The target is RecR, a bacterial protein involved in recombinational DNA repair. The site is a largely helical surface with a neighboring loop, where hydrophobic side chains lie among charged ones.

Target sequence: MDINRLIESFLKFPGIGPRQARRFVYFLAGENKEYADNLAKLILEVKSGMKQCESCYRYFESKNIEIDLCPVCSGASRDSSVIMVVEKDVDLENIERTGNFRGKYFVLGGLLSLAGNGIAEVRLKQLFDKVKKGKPAEIILATSATVEGENTNLYIERILEPLKVKITRLGRGLSTGAELEYSDSDTIENALKNRQ

Starting binder, an 82-residue minibinder: QSTFAARLRGISDARAIAALRILLAPNRFLLQLIEEEEEEDEDEDEDEDEDEEDDEEFRAHMEEIVRELLRLLRAYARRGAQ

This is the structural model for those sequences.
């Protein structure tokens, strides 16, 4: 096996550069075979045991192929009139973990940028279709307080405009450049209370 | 939402122009088609696919948005010339 191929595989990980990818490879080379075999087994188990929710597009664990909705989207106690739009699954998990949000989610899968994601890579059509069909009372935009996040917010607002849904922004009060992934529970709770 | 243009007016012209360019970039194919139509005065009926009316509705909506983004960008360019 060419170690460069494994390095390239790790380079696809978010936030991982060439130096860190090489460190991962040499760490694995130095571990015993049982550790490496188990890691490979766990990767395959995650890949085979995760499904993508047909309503919010988050990945969730399910062994039952007949289940198409995640626990939040199928939950009878959830307020279907409020949808929180997040960039990534980890943002959803961070908010969900606080227990402060009772609505439902939608995972964009990325943010718009000149260098990266186009319309096909960000689930704008799926969001439009979901809001058109479900007619929620409110959409909370919970993207990062970054230029990419704000530009994506502007686009979503324009796209949803004819559907006449109330749109608010989460993230007012978070520091510039902050990501929801790294925000603590109190910071997220205050952003929810002060959304506009 | 009805305040899209107002949100742009709430920031500097340079940032508004940059934002508009970023928002137009993902629609380069649609942008090219729209510019070609504006250069020719054609009254052309769109051909609808029998299978996917929702896709055609969204495409028409996105074309409308792209035209608005272009109009706004041109307006900001004019303000800079004055």
């Amino acid at each position: 096996m060419d170690i460069n191929r494994l390095i390239e595989s790790f380079l696809k990980f978010p936030g991982i550069g060439p130096r860190q990818a090489r460190r991962f490879v040499y760490f694995l080379a130095g571990e015993n075979k049982e550790y490496a075999d188990n890691l490979a087994k766990l990767i395959l188990e995650v890949k085979s045991g995760m499904k993508q929710c047909e309503s919010c597009y988050r990945y969730f664990e399910s062994k039952n192929i007949e289940i198409d909705l995640c626990p939040v989207c199928s939950g009878a106690s959830r307020d279907s009139s409020v949808i929180m739009v997040v960039e990534k699954d980890v943002d959803l998990e961070n908010i969900e973990r606080t227990g402060n949000f009772r609505g439902k989610y939608f995972v964009l899968g990325g943010l718009l940028s000149l260098a990266g994601n186009g319309i096909a890579e960000v689930r704008l059509k799926q969001l439009f279709d979901k809001v058109k069909k479900g007619k929620p009372a409110e959409i909370i935009l919970a993207t990062s307080a970054t230029v990419e996040g704000e530009n994506t917010n502007l686009y979503i607002e324009r796209i949803l405009e004819p559907l006449k849904v109330k749109i608010t922004r989460l993230g007012r009060g978070l520091s510039t450049g902050a990501e929801l992934e790294y925000s603590d529970s109190d910071t997220i709770e205050n952003a929810l209370k002060n959304r506009q | 939402q009805s305040t899209f243009a107002a949100r742009l007016r709430g920031i500097s012209d340079a940032r508004a122009i940059a934002a508009l360019r970023i928002l137009l970039a993902p629609n380069r194919f649609l942008l090219q088609l729209i510019e070609e139509e504006e250069e020719e005065d054609e009254d052309e009926d769109e051909d609808e696919d029998e299978d996917e009316e929702d896709d055609e509705e969204f495409r028409a909506h996105m074309e409308e948005i792209v035209r608005e983004l272009l109009r706004l960008l041109r307006a900001y360019a004019r303000r800079g010339a004055q």

All structures here are computed, and every statement about binding is a prediction drawn from a modeled interface, with nothing measured. Residues numbered above 100 belong to the target, and the rest to the binder.

The binder presents three helices. Helix 1 lies by the target's L154, E157 and R158, helix 2 reaches Y155 and the loop around L112, and helix 3 runs from K125 and F128 to I159 and R158. Each trial mutates the running best, initially the starting design, and is compared with it.

The first trial is H61->E. In helix 3, the histidine rests against F128, I159 and P162 and hydrogen-bonds to the backbone of I159. With H61->E, the binder is predicted to bind much less readily, and the mutation is dropped. The model cannot place this variant reliably, so its contacts are unknown. Glutamate probably suits this hydrophobic patch poorly, and it cannot donate a hydrogen bond as histidine can.

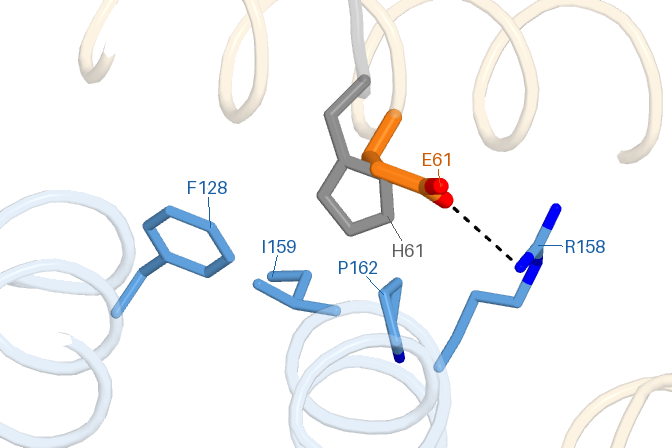
H61->E, with the old side chain in gray, the new one in orange, and target residues F128, R158, I159 and P162 in blue. In every panel, a dashed line is a polar contact in that particular model; a bond that most other predictions lack is treated as absent in the text.

The next trial pairs Q1->N with E68->A. Q1 is at the free end of the chain with no lasting hold on the target, while E68 in helix 3 lies against R158 and forms a salt bridge with it. Predicted binding with the pair worsens, and neither is kept. No dependable complex emerges. Losing the salt bridge is a plausible cause, but the two effects cannot be separated.

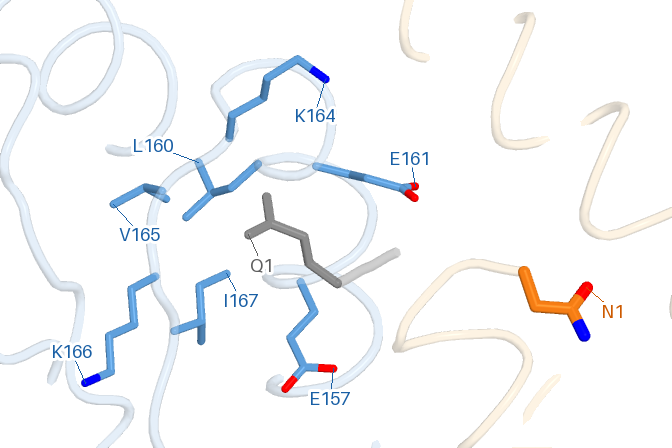
Q1->N, shown with target residues including E157, E161 and K164.

R7->N and F58->A come together. R7 in helix 1 touches L154 and pairs with E157, though it also sits near the like charge of R169. F58 in helix 3 leans on K125 and F128. Applied to the running best, the pair strongly disfavors predicted binding and is discarded. The binder's position becomes uncertain. Removing either a salt bridge or a broad aromatic surface could account for this.

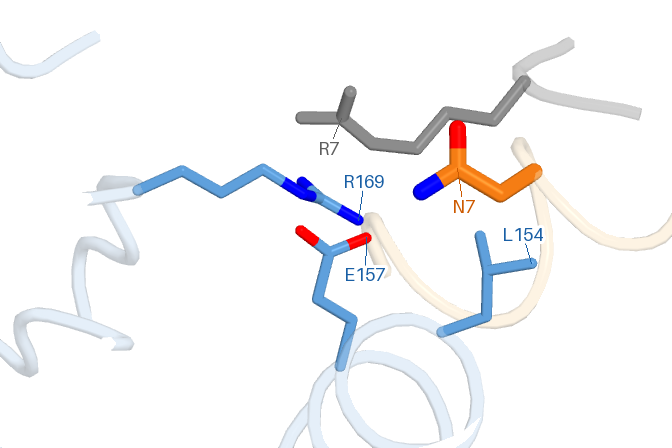
R7->N beside target residues L154, E157 and R169.

Q1->D returns to the loose terminal glutamine. The computed outcome is no real change in binding, and Q1 stays. Aspartate makes no lasting contact either, which probably explains why the added charge matters so little.

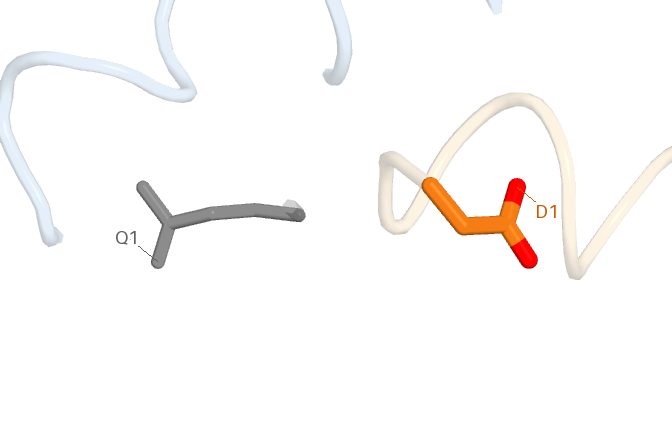
Q1->D, with no target residue near enough to be drawn.

L23->F changes a helix 2 leucine that rests against N151 and Y155. The binder is now predicted to bind more readily, and this variant becomes the running best. Phenylalanine keeps those neighbors and reaches L112 and L154, while its backbone hydrogen-bonds to Y155. Nearby, I22 trades N151 for L112, and farther off H61 loses its side-chain contact with I159. The larger ring probably fills the hydrophobic space between the target's loop and helix more completely.

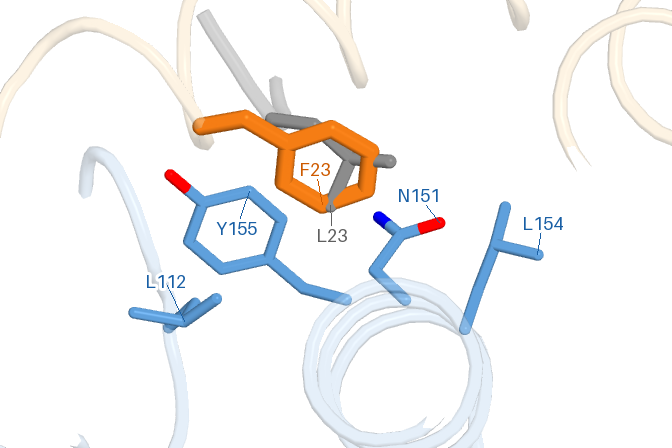
L23->F among target residues L112, N151, L154 and Y155.

F58->M and E68->W alter the ring beside K125 and F128 and the acid paired with R158. Modeled binding with these mutations worsens sharply, so both are left behind. No trustworthy arrangement is found. Methionine lacks the flat face of phenylalanine, and tryptophan replaces a charge with bulk, so either may contribute.

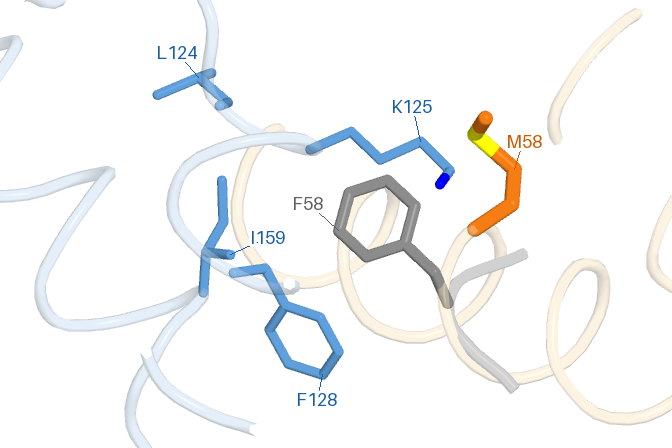
F58->M with target residues L124, K125, F128 and I159.

D55->S and I65->A both fall in helix 3. D55 forms a salt bridge with K125, and I65 nestles against Y155, R158 and I159. Applied to the running best, they are predicted to disfavor binding heavily and are not retained. The model leaves the complex unresolved. Serine gives up the charge and alanine much of the hydrophobic surface, but their shares of the loss are unknown.

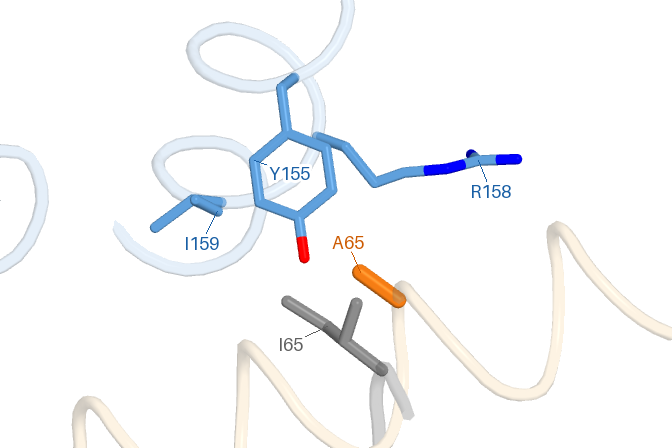
I65->A facing target residues Y155, R158 and I159.

R7->F replaces the arginine that touches L154 and pairs with E157. The predicted outcome is a large loss of binding, and R7 stays. The variant has no reliable placement. A ring could in principle cover L154 and would remove the repulsion from R169, so the result suggests that pairing with E157 is worth more than either benefit.

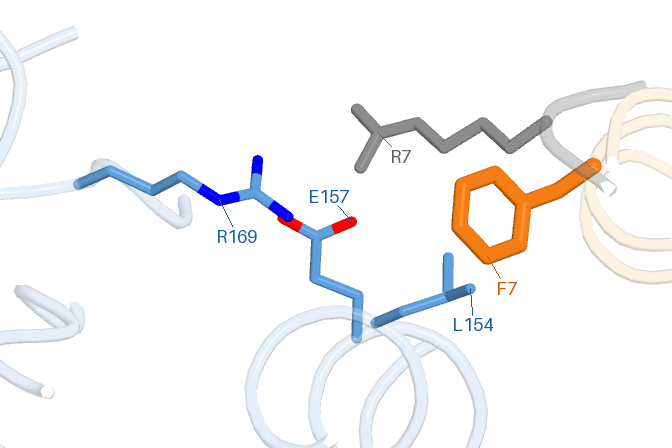
R7->F near target residues L154, E157 and R169.

I65->H changes only the isoleucine set against Y155, R158 and I159. The binder is now expected to bind far less readily, and the mutation is set aside. Its contacts cannot be read with confidence. A flat, polar ring is probably a poor substitute for a branched hydrocarbon in this spot.

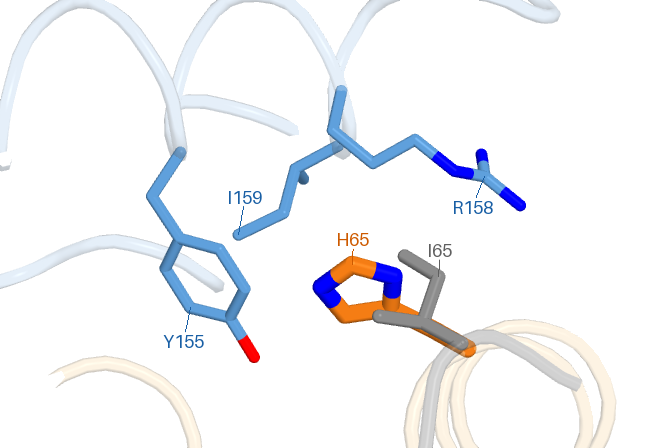
I65->H with target residues Y155, R158 and I159.

L33->R changes a helix 2 leucine that has no persistent contact with the target. Predicted binding with L33->R improves, and the mutation joins F23 in the running best. The arginine also stays clear of the target, although H61 regains its contact with I159. The contacts do not really explain the gain, which may arise indirectly within the binder.

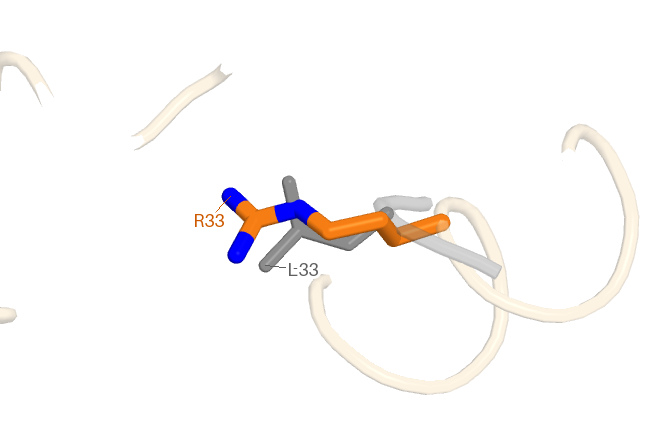
L33->R, with no target residue within drawing range.

F23->Q is combined with E68->M. F23 touches L112, N151, L154 and Y155, and E68 pairs with R158. Applied to the running best, the combination greatly disfavors modeled binding and is dropped. The model settles on no credible complex. A polar amide would presumably undo the hydrophobic fit at position 23, but the simultaneous loss of the salt bridge prevents a firm assignment.

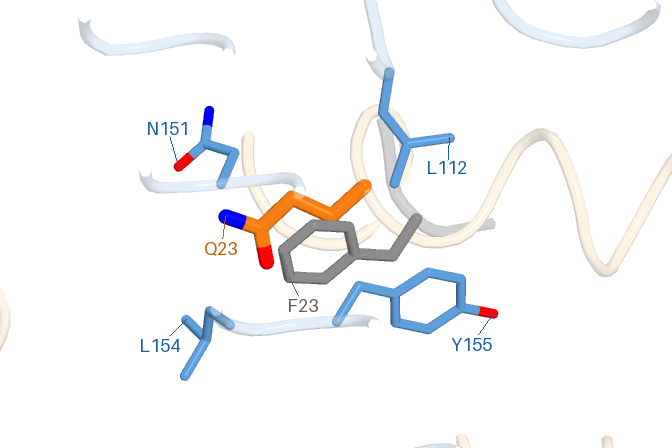
F23->Q amid target residues L112, N151, L154 and Y155.

I65->W puts tryptophan where isoleucine meets Y155, R158 and I159. The computed outcome is a large loss of binding, so I65 remains. Tryptophan still touches Y155 and R158 but misses I159. M62 picks up Y155, while F4 loses R158, L8 loses L154 and F23 loses L112. These scattered losses suggest that the ring is too bulky and shifts the other helices out of place.

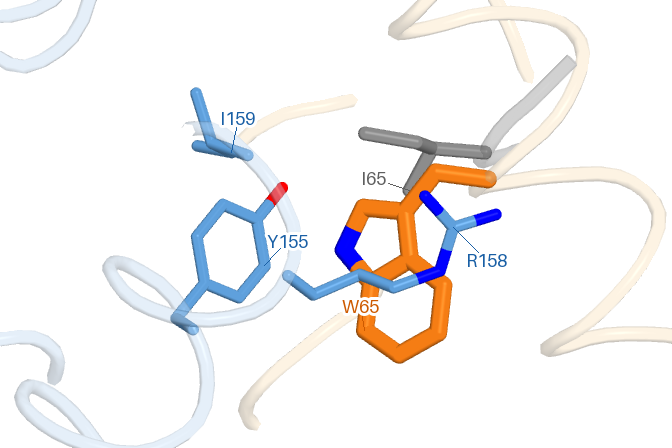
I65->W against target residues Y155, R158 and I159.

I65->E places an acid at the same position, beside Y155, R158 and I159. The binder is predicted to bind much less readily, and isoleucine is again kept. No convincing complex forms in the model. Any attraction to R158 apparently fails to repay the cost of bringing a charge against hydrophobic neighbors. Together, the substitutions here suggest that both shape and nonpolar character matter.

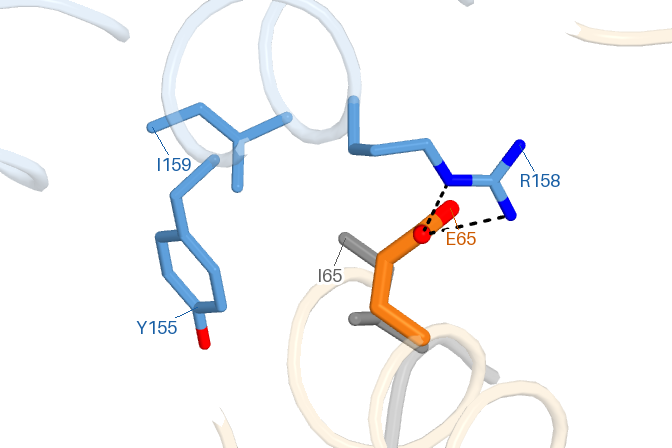
I65->E alongside target residues Y155, R158 and I159.

I22->V and N27->T both lie in helix 2. I22 touches L112 and L114, and N27 hydrogen-bonds to Y155. Predicted binding with the pair improves, and both enter the running best. Valine retains only L114, while threonine hydrogen-bonds to Y155 through both side chain and backbone. P26 gains L112 and Y155, and F29 gains I119, although L8, D55 and H61 loosen from L154, K125 and F128 respectively. Helix 2 may sit more snugly, but neither mutation can be credited alone.

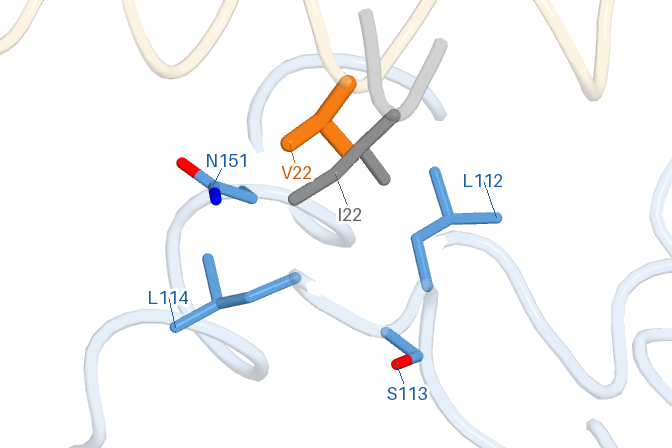
I22->V near target residues L112, S113, L114 and N151.

E52->Y and E68->Y replace acids in helix 3. E52 does not regularly meet the target, whereas E68 lies along R158 and pairs with its charge. Applied to the running best, these mutations disfavor predicted binding and are not adopted. Y52 remains unengaged, and Y68 touches R158 without a salt bridge. That lost pairing may contribute, though an indirect effect of Y52 cannot be excluded.

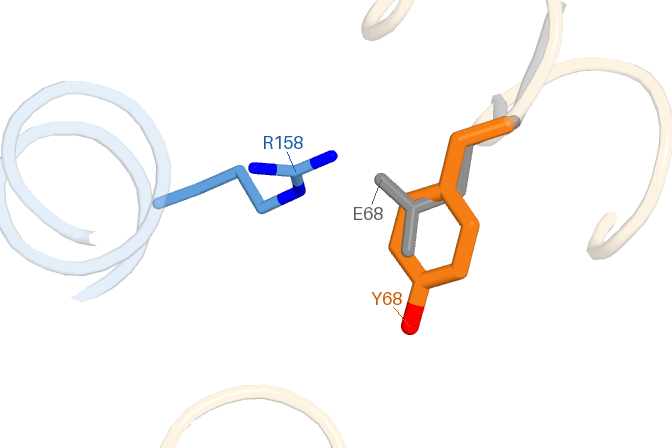
E68->Y next to target residue R158.

F4->M accompanies P26->A. F4 in helix 1 rests on L154 and R158, and P26 in helix 2 meets L112, I119 and Y155. The predicted outcome is a gain in binding, and both are carried forward. Methionine keeps R158, and alanine keeps I119 and Y155. L8 recovers L154 and V22 reaches L112, while F23 loses L112 and E68 keeps only its salt bridge to R158. This reshuffling offers no clear explanation. Alanine may make a more regular helix than proline, but its effect is not isolated.

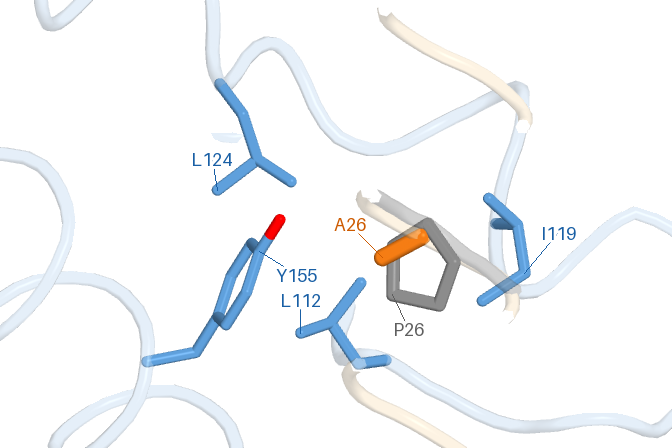
P26->A with target residues L112, I119, L124 and Y155.

L30->M is paired with E68->L. L30 in helix 2 touches L124, and E68 forms its salt bridge with R158. The binder is predicted to bind about as before, so the running best is unchanged. Methionine extends from L124 to K125 and Y155, and leucine lies against R158. The added nonpolar contact may offset the lost charge pair, or both changes may matter little. Either way, this salt bridge appears replaceable in some settings.

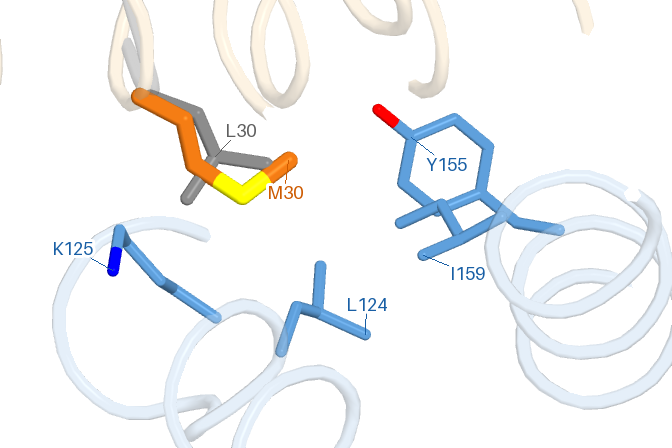
L30->M among target residues L124, K125, Y155 and I159.

The best design overall carries F4->M, I22->V, L23->F, P26->A, N27->T and L33->R. It is predicted to bind far better than the starting design, with a confidently modeled interface.

Final sequence: QSTMAARLRGISDARAIAALRVFLAATRFLLQRIEEEEEEDEDEDEDEDEDEEDDEEFRAHMEEIVRELLRLLRAYARRGAQ

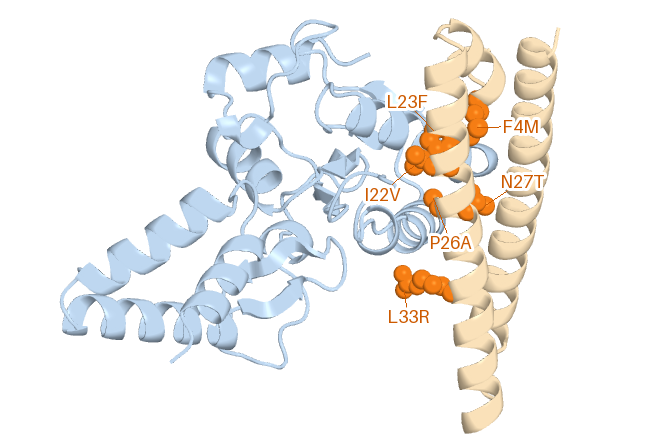
The final complex, with the target in pale blue, the binder in pale orange, and side chains that differ from the start as orange spheres.

For this target, the predictions favor a well-fitted hydrophobic center around L154, Y155 and I159. The clearest preferences are phenylalanine at binder position 23 and isoleucine at 65, along with histidine at 61 to meet the I159 backbone and arginine at 7 to pair with E157. Supported only in combination are valine at 22 with hydrogen-bonding threonine at 27, and methionine at 4 with alanine at 26. Arginine at 33 is favored for reasons that remain unclear.

Around that center, the favored design keeps F58 against F128 and F29 against I119. Its acids at 54, 55, 57, 64 and 68 meet K125, K132 and R158, though none is tested alone. The predictions argue against glutamate at 61, an aromatic ring in place of R7, and polar, charged or oversized side chains at 65.